# Mutating a minibinder against a bacterial HD domain-containing protein

Target sequence: MVTTTGIIELFFRRGDSEYGGEAVTQREHALQAASLALQADAKPSLIVAALLHDVGHLLHDLPDDAPDSGVDDHHESSGYHFLRPLFPDAVTEPVRMHVAAKRYLCAIDPDYRDSLSEPSRVSLELQGGPMTAEEAERFIGQPFAEDAVRLRKWDDEAKIAGLETPPLERFAEFLDQVLASEARQ

Starting binder: MSDEKLTPEERAVYRIEQFDPDKMTDLDELRGMMNFFEFFAEYFGGKESEAYKRTRRRIEELEREAKEAAQ

A model of the two together, with the target as the first chain:
């Protein structure tokens, strides 16, 4: 599938950049998140969402001072919109919501909030801090919110230097399956 | 397109046709679509497509307005 090939090529060409101050590349982070979803026996759409959740970070071709400006870069929003023409809501909604899922987890789970890495703590404040009780209730009531929470936990875990994962090509079949399921719309 | 069996590329064309950058103010949305057009240029016309040109023009307009507001 040409679109599957394009996604794989994106990670080969641009995936070597550093993931947010962590000891892994963007490609390594994506593969680790997708591998956790695969190990959890998640449905193909959620495995693909885990693979692609940070794609917005790979799309910076224009001059951009966002990384050093202290401004929330909204990578989940720009990635969501990049994916939306080709991928179903089951992929794109967890991607769009995974930053909000961090804010949700911080509101409902004190151990989660206390375990955040320093980069994640900084970005949490830029993104609006922990949710209020009312915001959390609205968040978890949305379609795909539980998937976004699962994705967020894998995202948090996917930063282990040198961890072996299946190669990108292992995930091509899931990309094909997800894209084929949209052929009737 | 009358064919119910659309390829992923054809489905994207349909969704893109519903996209109206002239009514949008969200730069993340506009940039995501710009990145889509540029990355998949082979299938969607790239920089020569009307959709690309309208989107770029809208981004430039909003960026100009933001720069003027910051002065």
């Amino acid at each position: 599938m040409v679109t599957t090939t394009g996604i794989i090529e994106l990670f080969f060409r641009r995936g070597d950049s550093e993931y947010g101050g962590e000891a892994v590349t963007q490609r390594e982070h994506a593969l680790q998140a997708a591998s956790l979803a695969l190990q959890a026996d998640a449905k193909p759409s959620l495995i693909v969402a885990a693979l692609l959740h940070d794609v917005g970070h790979l799309l910076h071709d224009l001059p951009d001072d966002a990384p050093d400006s202290g401004v929330d870069d909204h990578h989940e929003s720009s990635g969501y919109h990049f994916l939306r023409p080709l991928f179903p809501d089951a992929v794109t909604e967890p991607v769009r919501m995974h930053v909000a899922a961090k804010r949700y987890l911080c509101a409902i789970d004190p151990d989660y909030r206390d375990s955040l890495s320093e980069p994640s703590r900084v970005s949490l404040e830029l993104q609006g801090g922990p949710m209020t009780a009312e915001e959390a209730e609205r968040f978890i009531g949305q379609p795909f919110a539980e998937d976004a929470v699962r994705l967020r936990k894998w995202d948090d875990e996917a930063k282990i230097a040198g961890l072996e994962t299946p190669p990108l090509e292992r995930f091509a079949e899931f990309l094909d399956q997800v894209l084929a399921s949209e052929a009737r719309q | 397109m009358s064919d119910e069996k659309l390829t992923p590329e054809e489905r994207a064309v349909y969704r893109i046709e519903q996209f109206d950058p002239d009514k949008m103010t969200d730069l993340d949305e506009l940039r995501g679509m710009m990145n889509f057009f540029e990355f998949f240029a082979e299938y969607f016309g790239g920089k020569e497509s009307e959709a690309y040109k309208r989107t770029r023009r809208r981004i430039e307009e909003l960026e100009r307005e933001a720069k003027e507001a910051a002065q």

All structures and binding outcomes here are computational predictions, and none has been measured.

## Where helices 1 and 2 meet the target

What is the expected binding outcome of R15M+D28S+R31P? Binder Arg15 forms a salt bridge with target Glu182 and hydrogen-bonds to the backbone of target Arg84 and Phe87. Binder Asp28 hydrogen-bonds to target His74, while Arg31 has no steady partner.

Probably greatly diminished binding. The mutant cannot be placed reliably on the target. Lost polar contacts could be responsible, as could a proline disrupting helix 2. The starting design remains the parent.

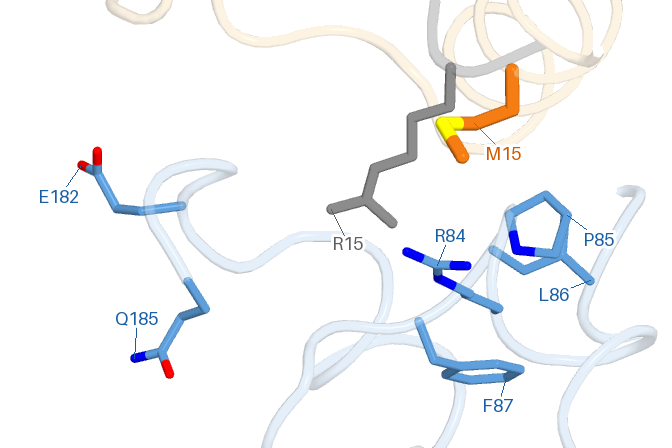
R15M near target Arg84 and Glu182, with the old side chain gray, the new one orange and target residues blue. In every panel, a dashed line is a polar contact in that particular model; the description keeps to bonds found in a majority of the models.

What does E9L+N35R+F36A do to affinity? Binder Glu9 touches target Thr3, Asn35 meets target Leu59 and Phe82, and Phe36 lies against target Phe82, Pro85 and Leu86.

It lowers predicted affinity, and no dependable pose emerges. Alanine probably leaves that hydrophobic patch poorly covered, though the other mutations may contribute.

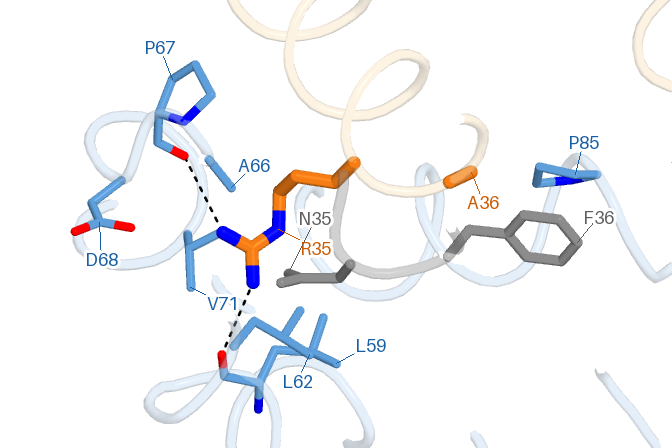
N35R+F36A with target Leu59, Leu62 and Pro85.

In which direction does R11E+D28E+F39A shift affinity? Binder Arg11 hydrogen-bonds to the backbone of target Leu86 and Glu182, Asp28 bonds to target His74, and Phe39 contacts target Gly6, Leu10 and Phe82.

Sharply downward in the prediction, with no convincing complex. Plausible causes include a negative charge beside target Glu182 and the loss of an aromatic ring.

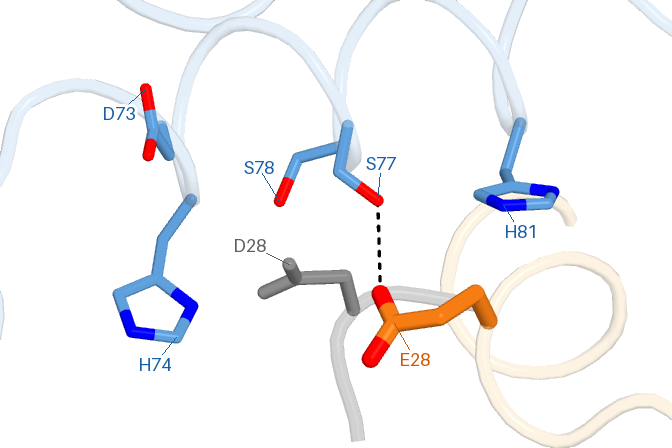
D28E beside target His74 and Ser77.

What outcome is expected for L6Q+R11Q+F39V? Binder Leu6 sits in a loop without a stable contact, Arg11 bonds to the target backbone, and Phe39 spans target Gly6, Leu10 and Phe82.

Predicted binding is about unchanged, so the parent stays. Both glutamines only graze the target. Val39 still meets target Phe82, and binder Phe40 picks up target Thr3. Neither original side chain at 11 or 39 appears indispensable in this combination.

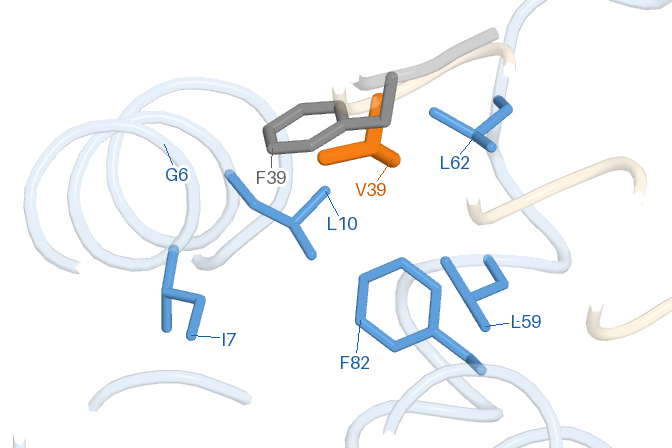
F39V among target Gly6, Leu10 and Phe82.

What does R11Y+A12L do to affinity? On binder helix 1, Arg11 reaches target Leu86 and Glu182, and Ala12 nestles against target Pro85 and Leu86.

It reduces computed affinity and leaves the binding mode uncertain. Leucine may be too large for alanine's space, and tyrosine may fit poorly next door.

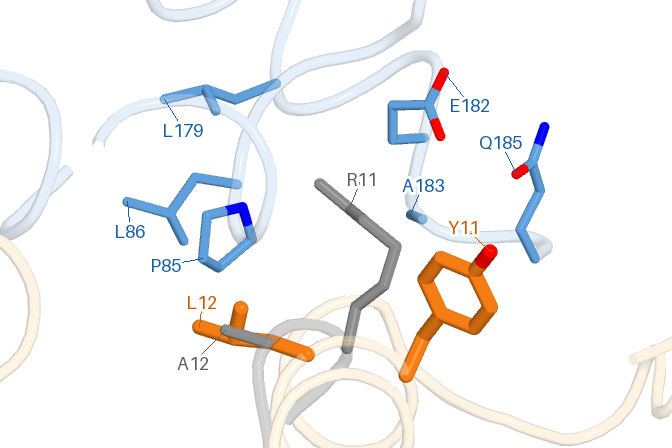
R11Y+A12L overlaid on the parent's pose, near target Pro85, Leu86 and Glu182.

Which way does L6H+D28N+E29F move affinity? Binder Leu6 has no regular partner, while Asp28 engages target His74 and Ser77, and Glu29 rests on target His81.

Downward; affinity is predicted to drop, and no pose is trustworthy. Removing two acidic side chains may spoil the match to these histidines, which can donate hydrogen bonds to carboxylates.

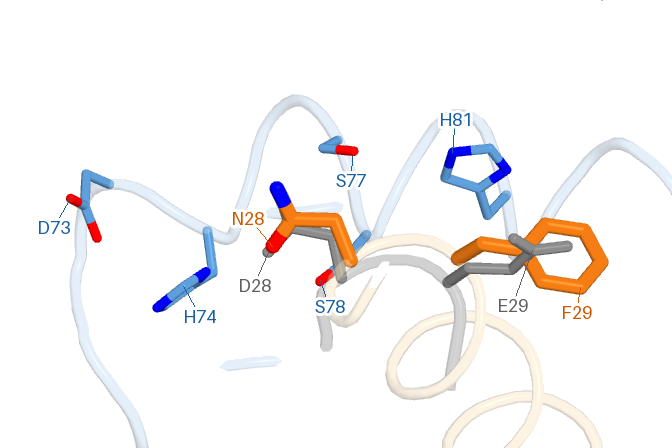
D28N+E29F facing target His74, Ser77 and His81.

## Around target Pro85 and Glu182

What is the expected effect of R11Y+R15S+Y43F? Both binder arginines hydrogen-bond to the target backbone around Leu86, and Tyr43 touches target Val2.

Diminished binding is predicted, without a well-defined complex. Losing both arginines seems a likelier cause than removing the hydroxyl of Tyr43, but the effects cannot be separated.

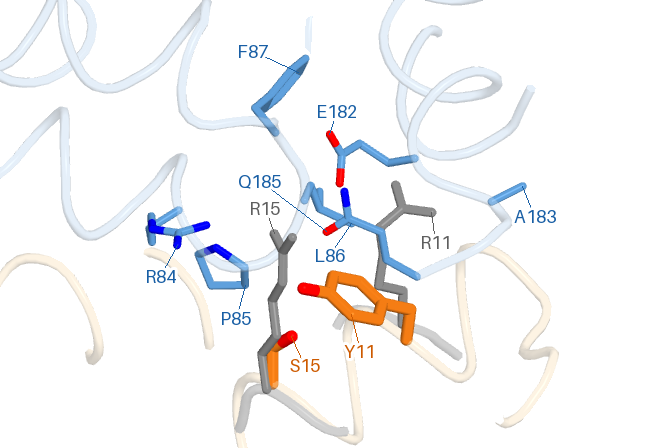
R11Y+R15S overlaid on the parent's pose, near target Arg84, Leu86 and Glu182.

What does E4R+L6N+R15K do to affinity? In the binder's opening loop, Glu4 brushes target Ala183 and Arg184, and Leu6 makes no lasting contact. Binder Arg15 engages target Arg84, Pro85, Phe87 and Glu182.

It leaves predicted affinity about the same, and the parent is retained. Arg4 has no steady partner, and Asn6 skims target Glu182 and Ala183. Lys15 loses the salt bridge but keeps its contact with target Pro85 and its backbone bond to target Arg84, while binder Glu9 gains a hydrogen bond to target Thr3. A long, positively charged donor may suffice at 15.

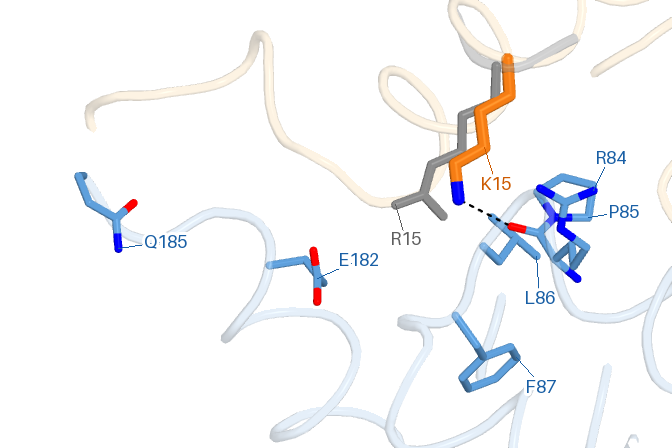
R15K beside target Arg84, Pro85 and Glu182.

In which direction does R11N+R15F+F40H shift affinity? The binder arginines bond to the target backbone, and Phe40 sits against target Phe82 and Leu86.

Downward, according to the prediction, and the mutant's placement is unresolved. Phenylalanine cannot supply the hydrogen bonds of Arg15, and histidine may be too polar for the patch under position 40.

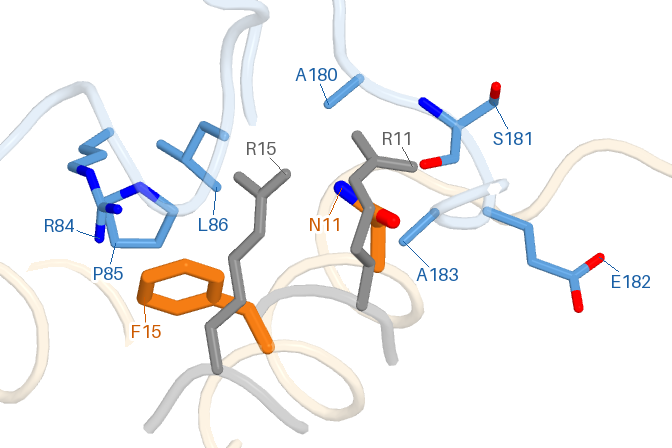
R11N+R15F near target Arg84, Leu86 and Glu182.

What binding outcome is expected from P8L+E29D+Y43V? Binder Pro8, Glu29 and Tyr43 contact target Leu179, His81 and Val2, respectively.

Probably diminished binding, with no reliable model of the complex. Aspartate may fall short of target His81, or losing proline may alter the start of helix 1. No single mutation can be blamed.

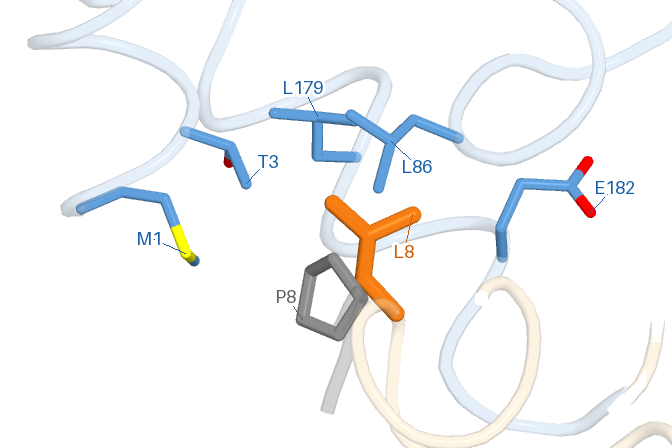
P8L overlaid on the parent's pose, near target Leu86 and Leu179.

What does R11K+F36M+Y43N do to affinity? Binder Arg11 bonds to target Leu86 and Glu182, Phe36 covers target Phe82, Pro85 and Leu86, and Tyr43 meets target Val2.

It lowers modelled affinity, and the new contacts cannot be assigned. Flexible methionine may be a poor substitute for a flat ring, and polar asparagine offers a valine little.

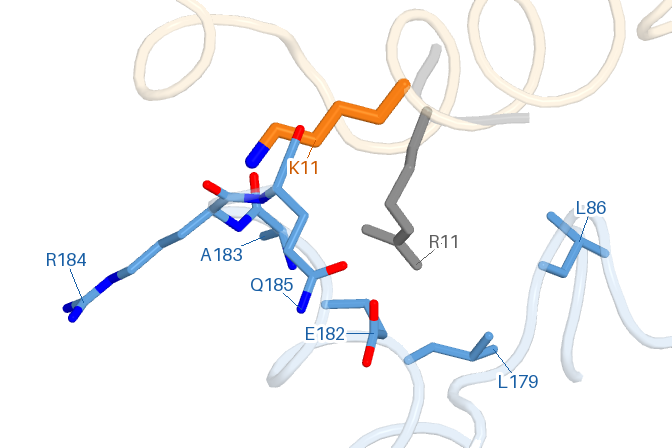
R11K overlaid on the parent's pose, near target Leu86 and Glu182.

Which way does R15H+D26N+G32A move affinity? Binder Arg15 bridges the target backbone and target Glu182. Asp26 and Gly32 both lightly touch target His81, with Gly32 also near target Ser78 and Phe82.

Downward; predicted affinity falls, and the pose is uncertain. Histidine lacks arginine's reach and dependable charge, and an added methyl at 32 might crowd the interface.

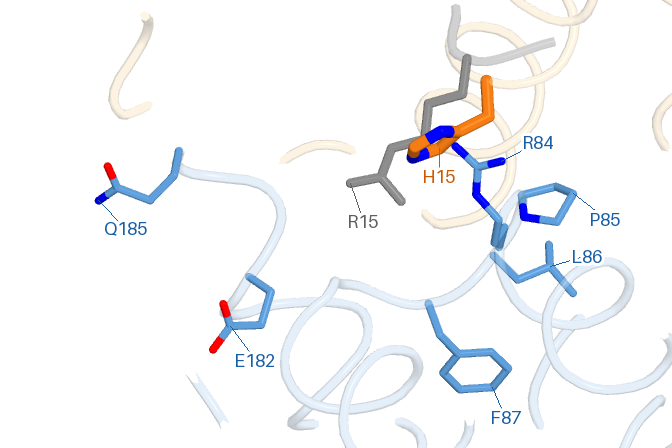
R15H near target Arg84, Phe87 and Glu182.

## Helix 2 and its surroundings

What is the expected binding outcome of M33S+M34H+N35G? Binder Met33 lies against target Pro85, Met34 has no consistent partner, and Asn35 contacts target Leu59 and Phe82.

Probably improved binding, and this mutant becomes the parent. Ser33 and His34 make no steady contacts, and Gly35 only grazes the asparagine's former partners. Elsewhere, binder Lys5 gains a backbone hydrogen bond to target Arg184. Smaller side chains may let helix 2 settle better, but the local contacts do not explain the gain.

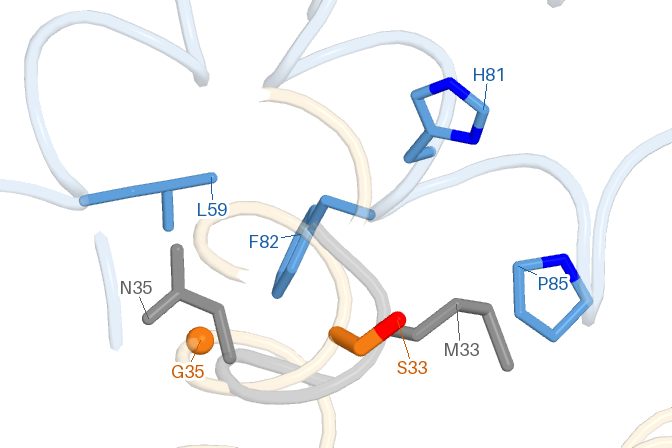
M33S+N35G with target Leu59, Phe82 and Pro85.

What does P21A+Y43V do to affinity? Binder Pro21 occupies a loop without stable target contact, and Tyr43 rests on target Val2.

It raises predicted affinity, and both mutations carry forward. Val43 still meets target Val2, while binder Phe39 trades target Leu10 for Gly6, Ile7 and Leu86. A compact valine may allow this repacking, though the loop change could also matter. Y43V earlier appeared in a losing mutant, so a combination's result need not apply to each member.

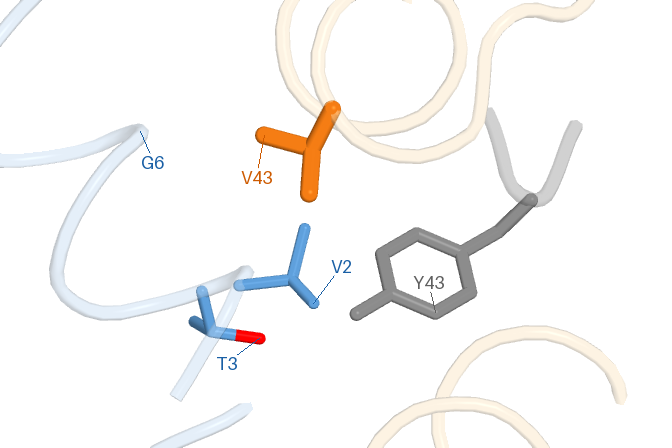
Y43V near target Val2, Thr3 and Gly6, with the earlier binder overlaid on the mutant's pose.

In which direction does R11D+G35Y shift affinity? Binder Arg11 now bonds to the backbone of target Leu86 and leans on target Glu182, while Gly35 skims target Leu59 and Phe82.

Steeply downward in the prediction, with no credible pose. Aspartate may be repelled by target Glu182, as suspected for glutamate earlier, and tyrosine may not fit at 35.

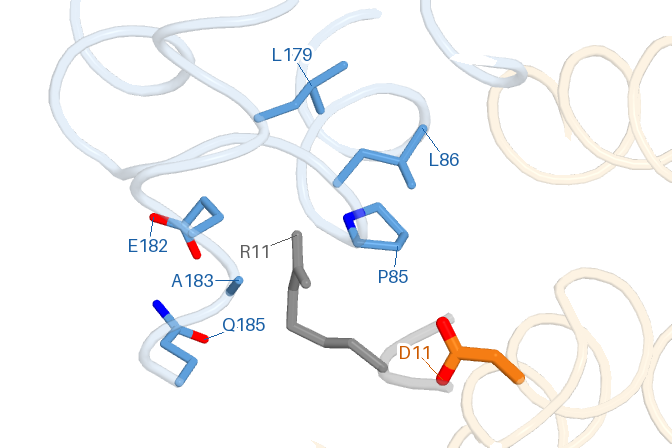
R11D overlaid on the parent's pose, near target Leu86 and Glu182.

What outcome is expected for F37L+Y52M+T55V? Binder Phe37 on helix 2 and Thr55 on helix 3 lack steady target contacts, and Tyr52 just reaches target Asp61.

Improved binding is predicted, making this the parent. None of the new side chains consistently touches the target, but the pose shifts. Binder Glu9 and Phe40 gain contacts with target Thr3, and Ala12 with target Leu86, while binder Lys5, Arg11 and Arg15 lose some packing. Changes within the binder may reposition its binding face.

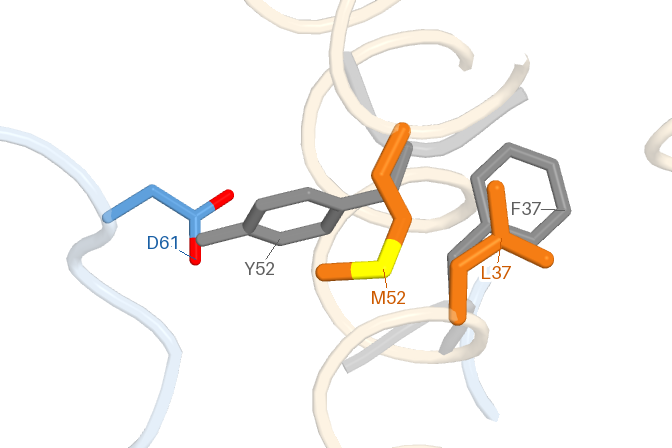
F37L+Y52M with target Asp61.

What does E29R+F36H+E38Q do to affinity? Binder Glu29 contacts target His81, Phe36 covers target Phe82, Pro85 and Leu86, and Glu38 now forms a salt bridge with target Arg14.

It greatly lowers computed affinity. Arg29 and His36 keep the old partners, and His36 even bonds to the backbone of target Phe82. However, Gln38 loses the salt bridge, and binder Phe40 leaves target Thr3 and Leu86. The new hydrogen bond probably cannot repay the lost charge pairing and hydrophobic contact.

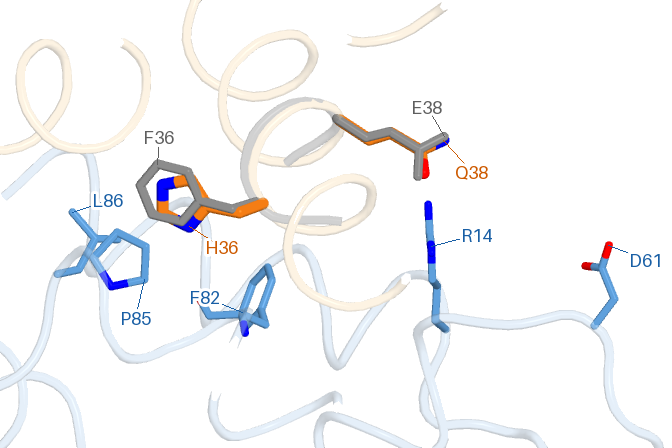
F36H+E38Q with target Arg14, Phe82, Pro85 and Leu86.

Which way does P8V+E29H+R31N move affinity? Binder Pro8 brushes target Leu86 and Ala183, Glu29 rests on target His81, and Arg31 grazes target Asp61, Leu62 and Ser78.

Downward; affinity is expected to drop, so the parent stays. Val8 settles against target Ala183, His29 retains target His81, and Asn31 skims only target Ser78. Binder Phe40 again loses target Thr3 and Leu86, which may outweigh the contacts gained.

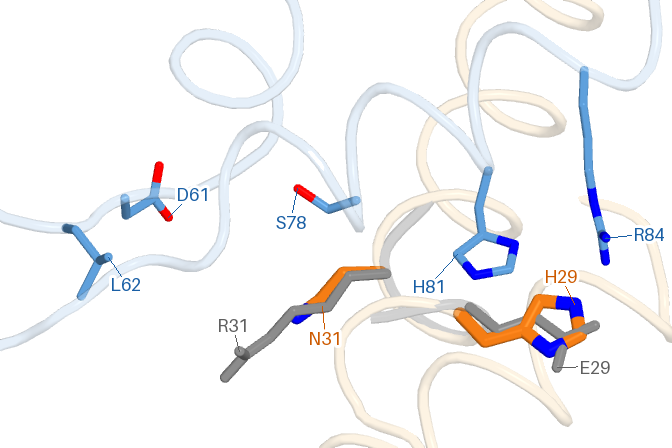
E29H+R31N near target Asp61, Ser78 and His81.

## The whole interface

The best design carries P21A+M33S+M34H+N35G+F37L+Y43V+Y52M+T55V and is predicted to bind far better than the start, with a confidently modelled interface.

Its sequence: MSDEKLTPEERAVYRIEQFDADKMTDLDELRGSHGFLEFFAEVFGGKESEAMKRVRRRIEELEREAKEAAQ

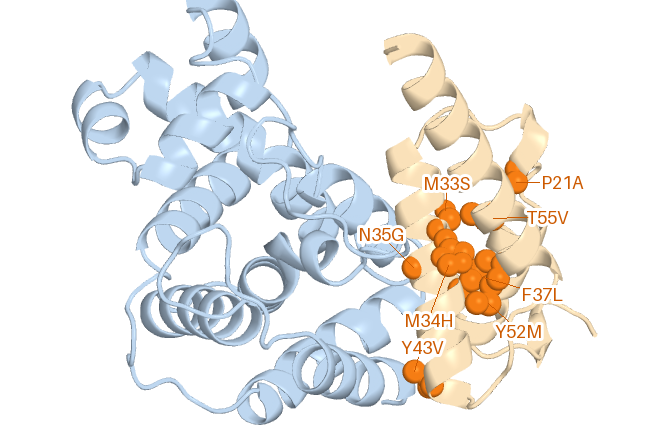
The final complex, with the target pale blue, the binder pale orange and side chains that differ from the start as orange spheres.

The predictions favor a hydrophobic center over target Phe82, Pro85 and Leu86, supplied by binder Phe36, Phe39 and Phe40, with Ile16 and a small Ala12 alongside. Every mutant replacing Phe36 or Phe40 fares worse, whereas valine is tolerated at 39 in one combination.

Around that center they favor matched polar groups: binder Asp28 at target His74 and Ser77, Glu29 at target His81, Glu9 at target Thr3, His34 at target Asp61, and Glu38 and Glu42 at target Arg14. Arginine or lysine suits binder position 15. Gains accompany smaller residues at 33, 35 and 43, and aliphatic ones at 37, 52 and 55 behind the binding face.

Because the mutations all come in groups, these preferences are inferences. The predictions favor avoiding acids at binder position 11, bulk at 12 or 35, proline within helix 2, polar replacements for the central phenylalanines, and changes to the acids at 28, 29 and 38.